Student: My target is a YcfA family protein. The site mixes arginines and histidines with threonines and small nonpolar patches. How can a helical minibinder satisfy the charges while covering the greasy parts?

Target: MTKLPNLSGHELARALRRLGYEEDHRTGSHIILRQAASPHRRLTVPDHKEIAKGTLRAVIRQAGLTVEELLGLLE

Starting binder: MKKEELRAKLYKLMKKVGKGATEEADDIRQQIIDIVEVLLEDPDEEDGKQALDMLEFEFNELMKLRKKYKKELKKLKKDVKEYFKNQ

This is the structural model for those sequences.
Amino acid sequence: MTKLPNLSGHELARALRRLGYEEDHRTGSHIILRQAASPHRRLTVPDHKEIAKGTLRAVIRQAGLTVEELLGLLE
Amino acid sequence: MKKEELRAKLYKLMKKVGKGATEEADDIRQQIIDIVEVLLEDPDEEDGKQALDMLEFEFNELMKLRKKYKKELKKLKKDVKEYFKNQ
């Protein structure tokens, strides 16, 4: 099983741009992303220096990503 | 307000509520479900803190979305009652 990476919220949001997620706005602790094209998902990414592993799993699951796919987006 | 104006407001609002609010609310609800599942799996202290913070944020976002359409629906209901009363 592939291991989850250590990521900041900023790094995750940047990786998700490759899936068409663009920053809609942010608050002090959260970034709201929206896909510009189909399926037009809305996703909240926590803006932490390091996203906790369980929380990261939940966010990438909502994005429809496996850990392997996430790692591919990070290069 | 005239009948034709009220009918136009009705169909415009029902279309808007049916499509936009439902889809966005579904995304928020799913994210709430996923984050509550993190909390139910006995997370460590830091994961629990981040999950609770995100949960509070998503609840507030869902409430804001519902409040937005609640105001519009309340106004339409008032307009319909006024129309009927004036018949």
């Amino acid at each position: 099983m592939t291991k989850l990476p250590n990521l900041s919220g900023h790094e995750l949001a940047r990786a998700l741009r490759r899936l068409g997620y663009e920053e809609d706005h942010r608050t002090g602790s959260h970034i709201i992303l929206r896909q510009a094209a189909s399926p037009h998902r809305r996703l909240t990414v926590p803006d932490h220096k390091e996203i906790a592993k369980g929380t990261l799993r939940a966010v990438i699951r909502q994005a429809g990503l496996t850990v392997e796919e996430l790692l591919g987006l990070l290069e | 307000m005239k009948k034709e104006e009220l009918r136009a407001k009705l169909y415009k609002l029902m279309k808007k509520v049916g499509k936009g609010a439902t889809e966005e609310a579904d995304d928020i609800r799913q994210q709430i479900i996923d984050i509550v599942e993190v909390l139910l799996e006995d997370p460590d202290e830091e994961d629990g803190k981040q999950a609770l913070d995100m949960l509070e944020f998503e609840f507030n976002e869902l409430m804001k979305l519902r409040k937005k359409y609640k105001k519009e629906l309340k106004k339409l209901k008032k307009d319909v009652k006024e129309y009927f009363k004036n018949q």

Tutor: Test each mutation on the best design so far. All structures and binding effects here are computed, so they may be mistaken. The starting binder has no reliable pose, so its residues have no assignable contacts.

Student: Would D27L/E58I, in binder helices 2 and 3, strengthen the grip?

Tutor: No, the predicted grip weakens. Two acids become hydrophobic, but the pose stays uncertain, and neither mutation can be blamed individually.

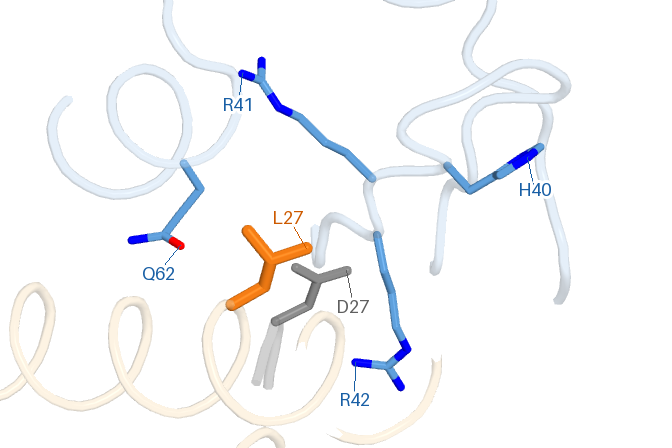
D27L near target Arg41, Arg42 and Gln62, with the old side chain gray, the new one orange and target residues blue. These views use one predicted model apiece and draw its polar contacts as dashes; the text goes by what most predictions agree on, which may be fewer bonds.

Student: What is the impact of Q50K, in helix 3?

Tutor: Predicted binding strength is essentially unaffected. The added positive charge brings no dependable pose.

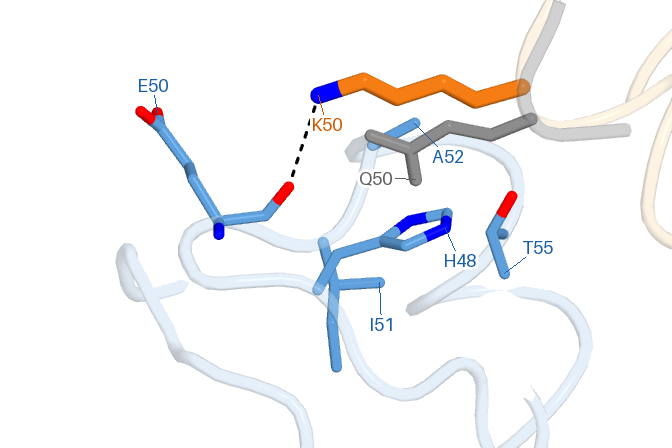
Q50K with target His48, Glu50, Ile51 and Ala52.

Student: Before I order D47Y, also in helix 3, does it hurt binding?

Tutor: No, it is predicted to be about neutral. With an aromatic ring replacing the acid, the placement remains unresolved.

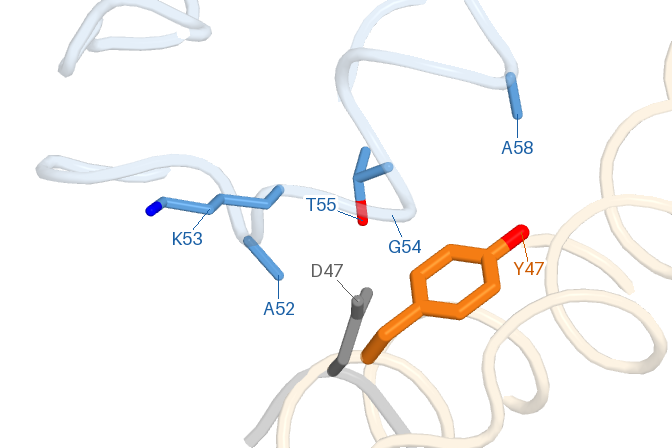
D47Y with target Lys53, Gly54 and Thr55.

Student: Would D34E, in helix 2, tighten the hold?

Tutor: No, modelled binding stays roughly where it was. The acid grows by one carbon, and no clear interface emerges.

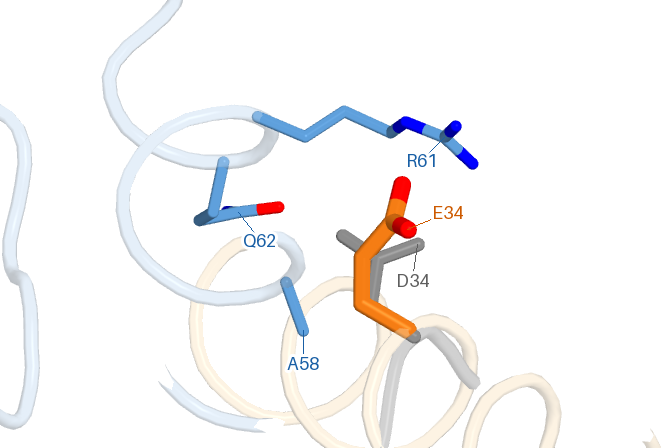
D34E with target Ala58, Arg61 and Gln62.

Student: How does D34V/D47W affect binding strength?

Tutor: The prediction hardly moves. Exchanging both acids for hydrophobic residues leaves the docking unsettled.

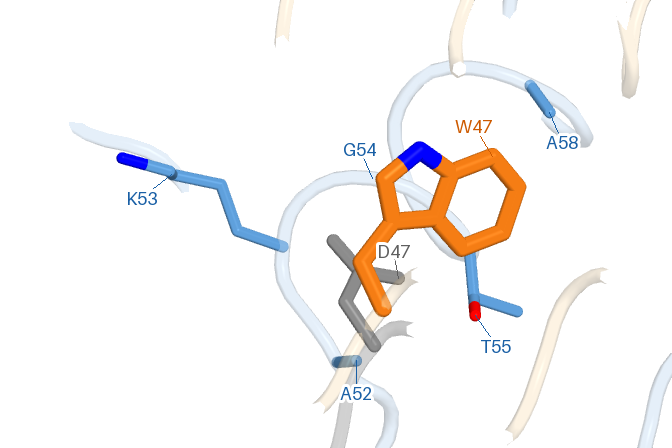
D47W with target Lys53, Gly54 and Thr55.

Student: Would ordering I28F/F57N cost me any binding?

Tutor: No, it looks neutral in the model. Helix 2 gains a ring and helix 3 loses one, with no trustworthy contacts to interpret.

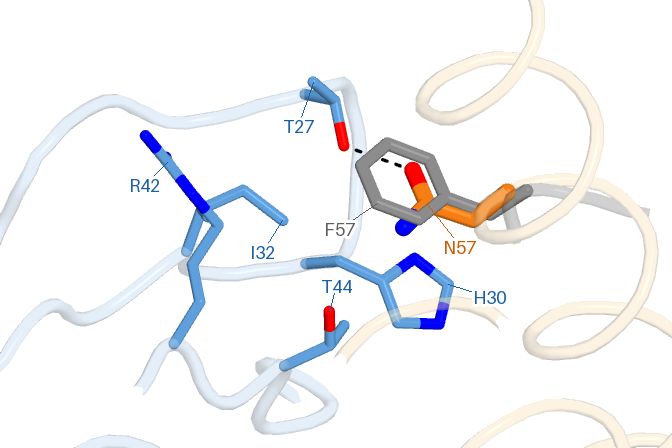
F57N with target Thr27, His30, Ile32 and Thr44.

Student: Does I35V, in helix 2, improve the grip?

Tutor: No, expected binding is much the same. Trimming one carbon leaves the pose in doubt.

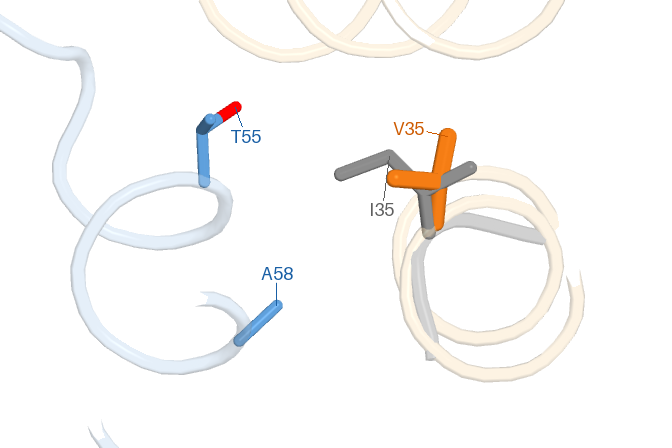
I35V with target Thr55 and Ala58.

Student: What does Q50R/F57W do to binding?

Tutor: Predicted strength decreases. Both helix 3 side chains grow, but without a credible pose I cannot identify a cause.

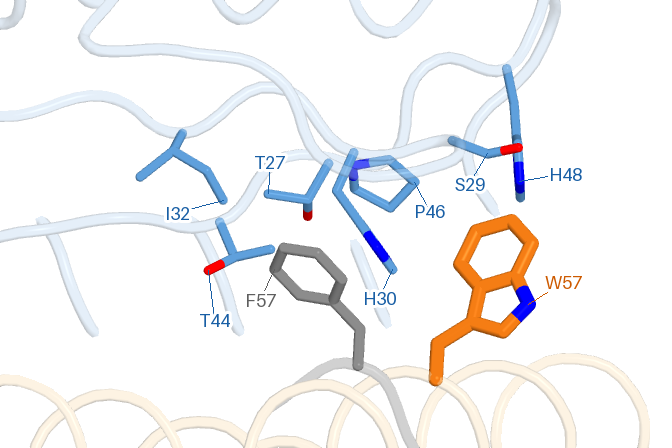
F57W with target Thr27, His30, Ile32 and Thr44.

Student: Is M54S, in helix 3, harmful?

Tutor: No, its computed effect is about neutral. The small polar side chain gives no firm pose, so this says little about what the position prefers.

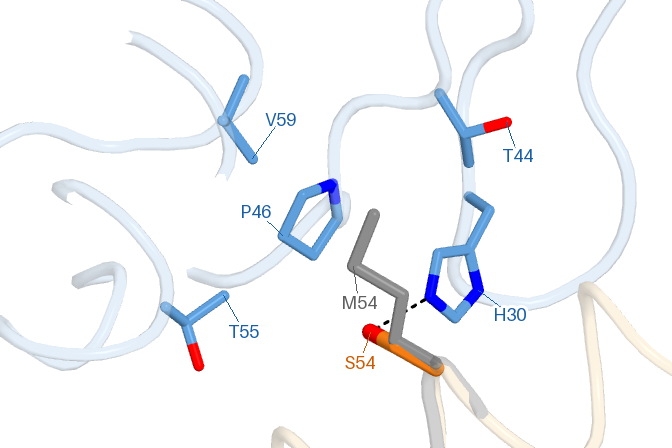
M54S with target Thr44, Pro46, Thr55 and Val59.

Student: Would D47L strengthen the hold?

Tutor: No, the modelled hold weakens, and no reliable contacts explain why. The starting sequence remains the best design so far.

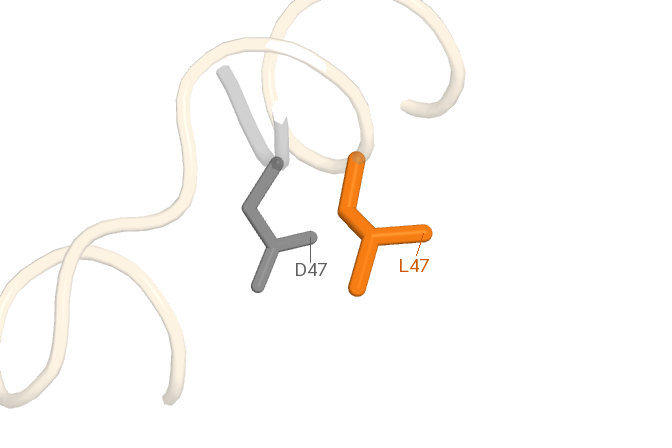
D47L, with the old binder overlaid on the new pose and no target residue close enough to draw.

Student: What is the impact of K85L, near the end of helix 4?

Tutor: Predicted binding strength increases greatly, and a defined pose appears. Yet Leu85 makes no consistent contact with the target, so its contacts don't explain the gain. Leucine might stabilize the binder's own helical packing, though that is an inference. K85L carries forward.

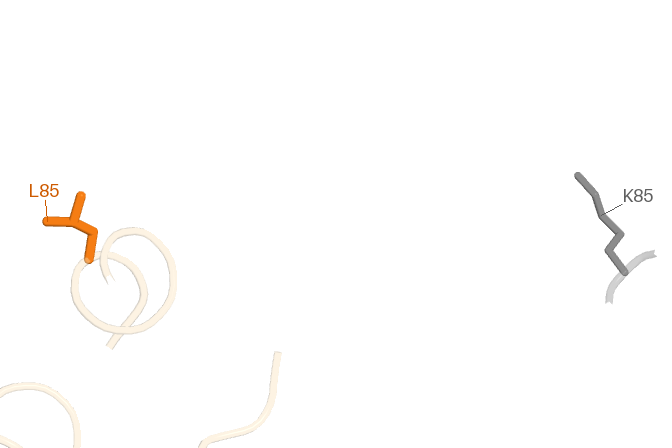
K85L, with the old binder overlaid on the new pose and no target residue close enough to draw.

Student: Before I order D34I/D53E, does it hurt? Binder Asp34 only grazes target Ala58, Arg61 and Gln62, while Asp53, in helix 3, hydrogen-bonds to target Ser29 and His30.

Tutor: No, it is predicted to help. Ile34 rests against the three residues that aspartate grazed, and Glu53 hydrogen-bonds to target His48 instead. Binder Val38 now contacts Ala58, and binder Glu41 forms a salt bridge with Arg61. Binder Gln31 leaves target Thr44 for the Ala58 backbone, while binder Asp47 loses its bond to the target Gly54 backbone.

Isoleucine plausibly suits alanine's methyl group and the carbon stretches of arginine and glutamine. However, neither mutation is tested alone, and valine at 34, paired with D47W before there was a pose, showed no predicted gain. Both new mutations stay.

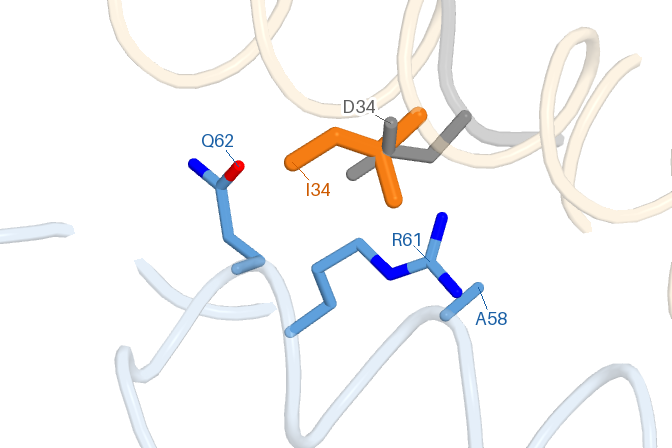
D34I with target Ala58, Arg61 and Gln62.

Student: Would Q31S/Q50S strengthen the grip? Binder Gln31, in helix 2, hydrogen-bonds to the target Ala58 backbone and lies against Gln62. Binder Gln50 touches target His48, Ile51 and Ala52 and bonds to the backbone of Glu50 and Ala52.

Tutor: No, the predicted grip weakens sharply. Ser31 hydrogen-bonds to Gln62, and Ser50 touches Ala52 and bonds to target Thr55, but the glutamines' bonds to the target backbone vanish. Binder Asp47 gains contacts with target Lys53 and Gly54, while binder Ala51 and Glu53 lose their bonds to Thr55 and His48. Serine is probably too short to reach as glutamine does, though I cannot divide the loss between the two positions. Both glutamines stay.

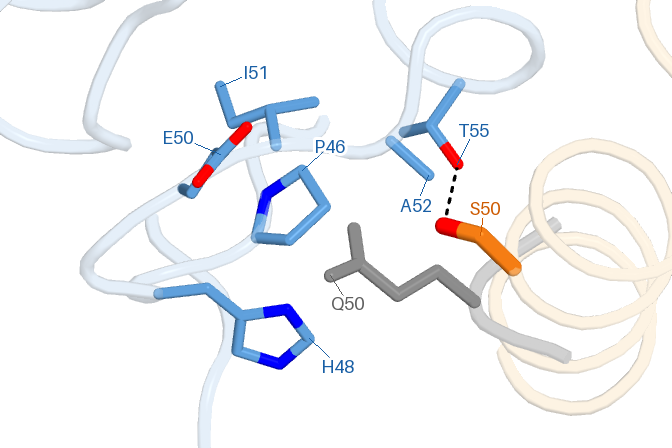
Q50S with target His48, Ile51, Ala52 and Thr55.

Student: How does M54F affect binding? Binder Met54 sits against target Thr44 and Val59.

Tutor: Predicted strength increases. Phe54 keeps both contacts and adds target Pro46 and Thr55. The broad ring probably covers this patch of methyl groups and proline carbons more fully. Serine's earlier neutrality is compatible with that, since there was no settled interface to lose.

The gain comes despite losing the bond from binder Glu53 to His48 and a salt bridge from binder Glu58 to target Arg42. M54F joins the best design so far.

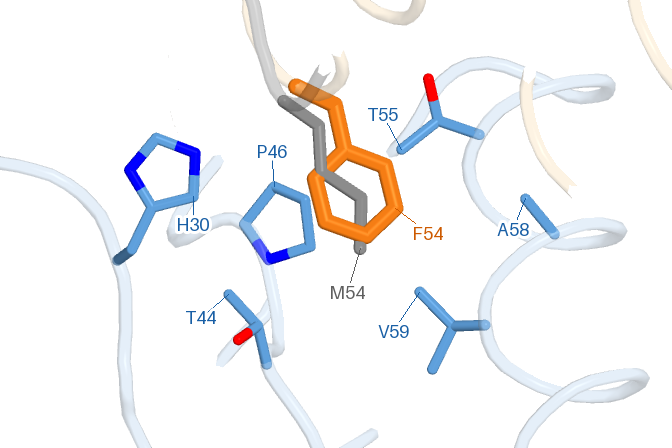
M54F with target Thr44, Pro46, Thr55 and Val59.

Student: Before E24L goes on my order sheet, does it hurt? Binder Glu24, in helix 2, forms salt bridges with target Arg34 and Arg42 and also lies against Arg42.

Tutor: Yes, predicted binding suffers badly. Leu24 only brushes Arg42, and binder Asp27 loses its contacts with Arg42 and its backbone bond to target Gln62. Binder Ile34 gains contact with target Arg57, and the Glu53 bond to His48 returns, but these do not compensate. The two arginines likely need a negative partner, which leucine cannot supply. Glu24 stays.

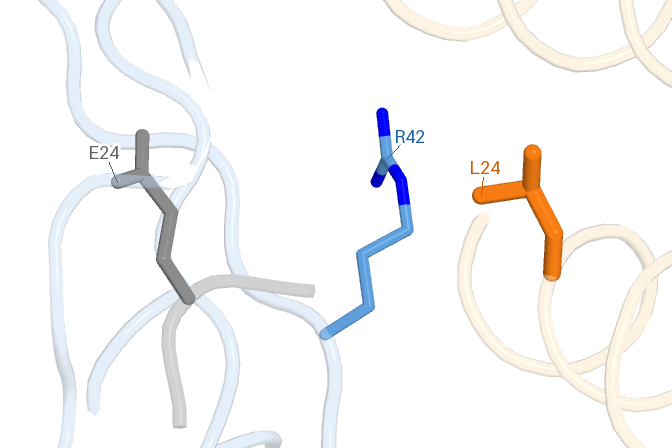
E24L beside target Arg42, with the old binder overlaid on the new pose.

Student: Would E58R strengthen the grip? Binder Glu58 nestles against target Thr44 and hydrogen-bonds to it.

Tutor: No, the modelled grip is far weaker, and the pose becomes unreliable, so no new contacts can be assigned. Reversing the charge near target Arg42 may cause repulsion and disrupt the Thr44 bond. The earlier D27L/E58I result is consistent with a preference for the acid, though it cannot isolate it.

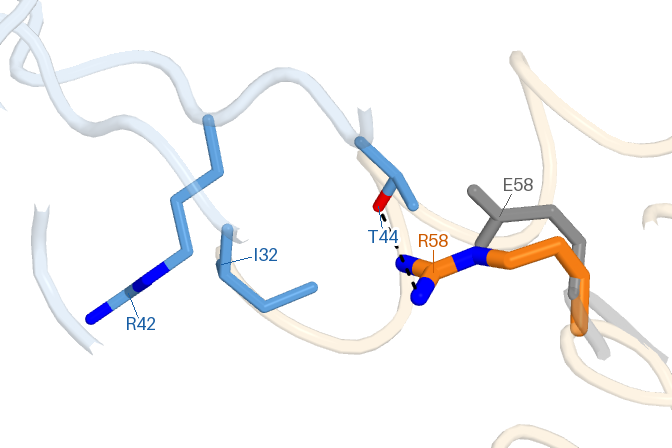
E58R with target Ile32, Arg42 and Thr44.

Student: Which design comes out best overall?

Tutor: The one carrying D34I/D53E/M54F/K85L. It has a confident modelled interface and is predicted to bind far better than the start.

Final binder: MKKEELRAKLYKLMKKVGKGATEEADDIRQQIIIIVEVLLEDPDEEDGKQALEFLEFEFNELMKLRKKYKKELKKLKKDVKEYFLNQ

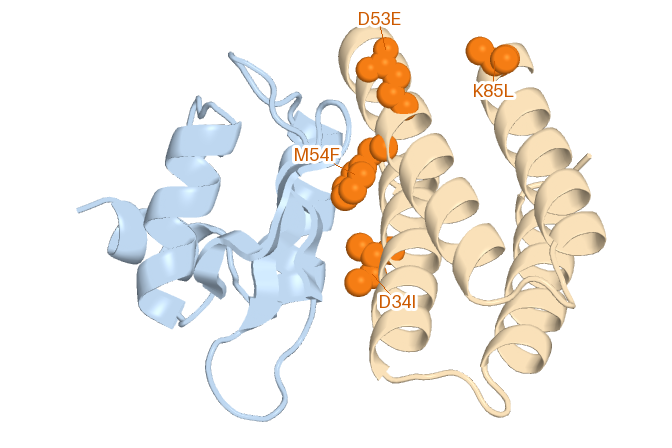
The final complex, with the target pale blue, the binder pale orange and the mutated side chains as orange spheres.

Student: So what does this target want from a binder?

Tutor: The predictions favor acids facing its arginines. Binder Glu24 pairs with target Arg34 and Arg42, and has the clearest support. Binder Asp27 pairs with Arg41, Glu41 with Arg61, and Glu61 with Arg42, while binder Glu58 hydrogen-bonds to Thr44.

They also favor nonpolar cover: an aromatic ring at binder position 54 over target Thr44, Pro46, Thr55 and Val59, with Phe57 against Thr27, His30 and Ile32, and Ile34 and Val38 around Ala58. Long polar side chains, binder Gln31 and Gln50, reach the target backbone, as does Asp47. Of all these positions, only 24, 54 and 58 are tested singly within a defined interface.

Keep Leu85, although its predicted benefit appears indirect. Avoid leucine at 24, arginine at 58, and shortening both glutamines to serine.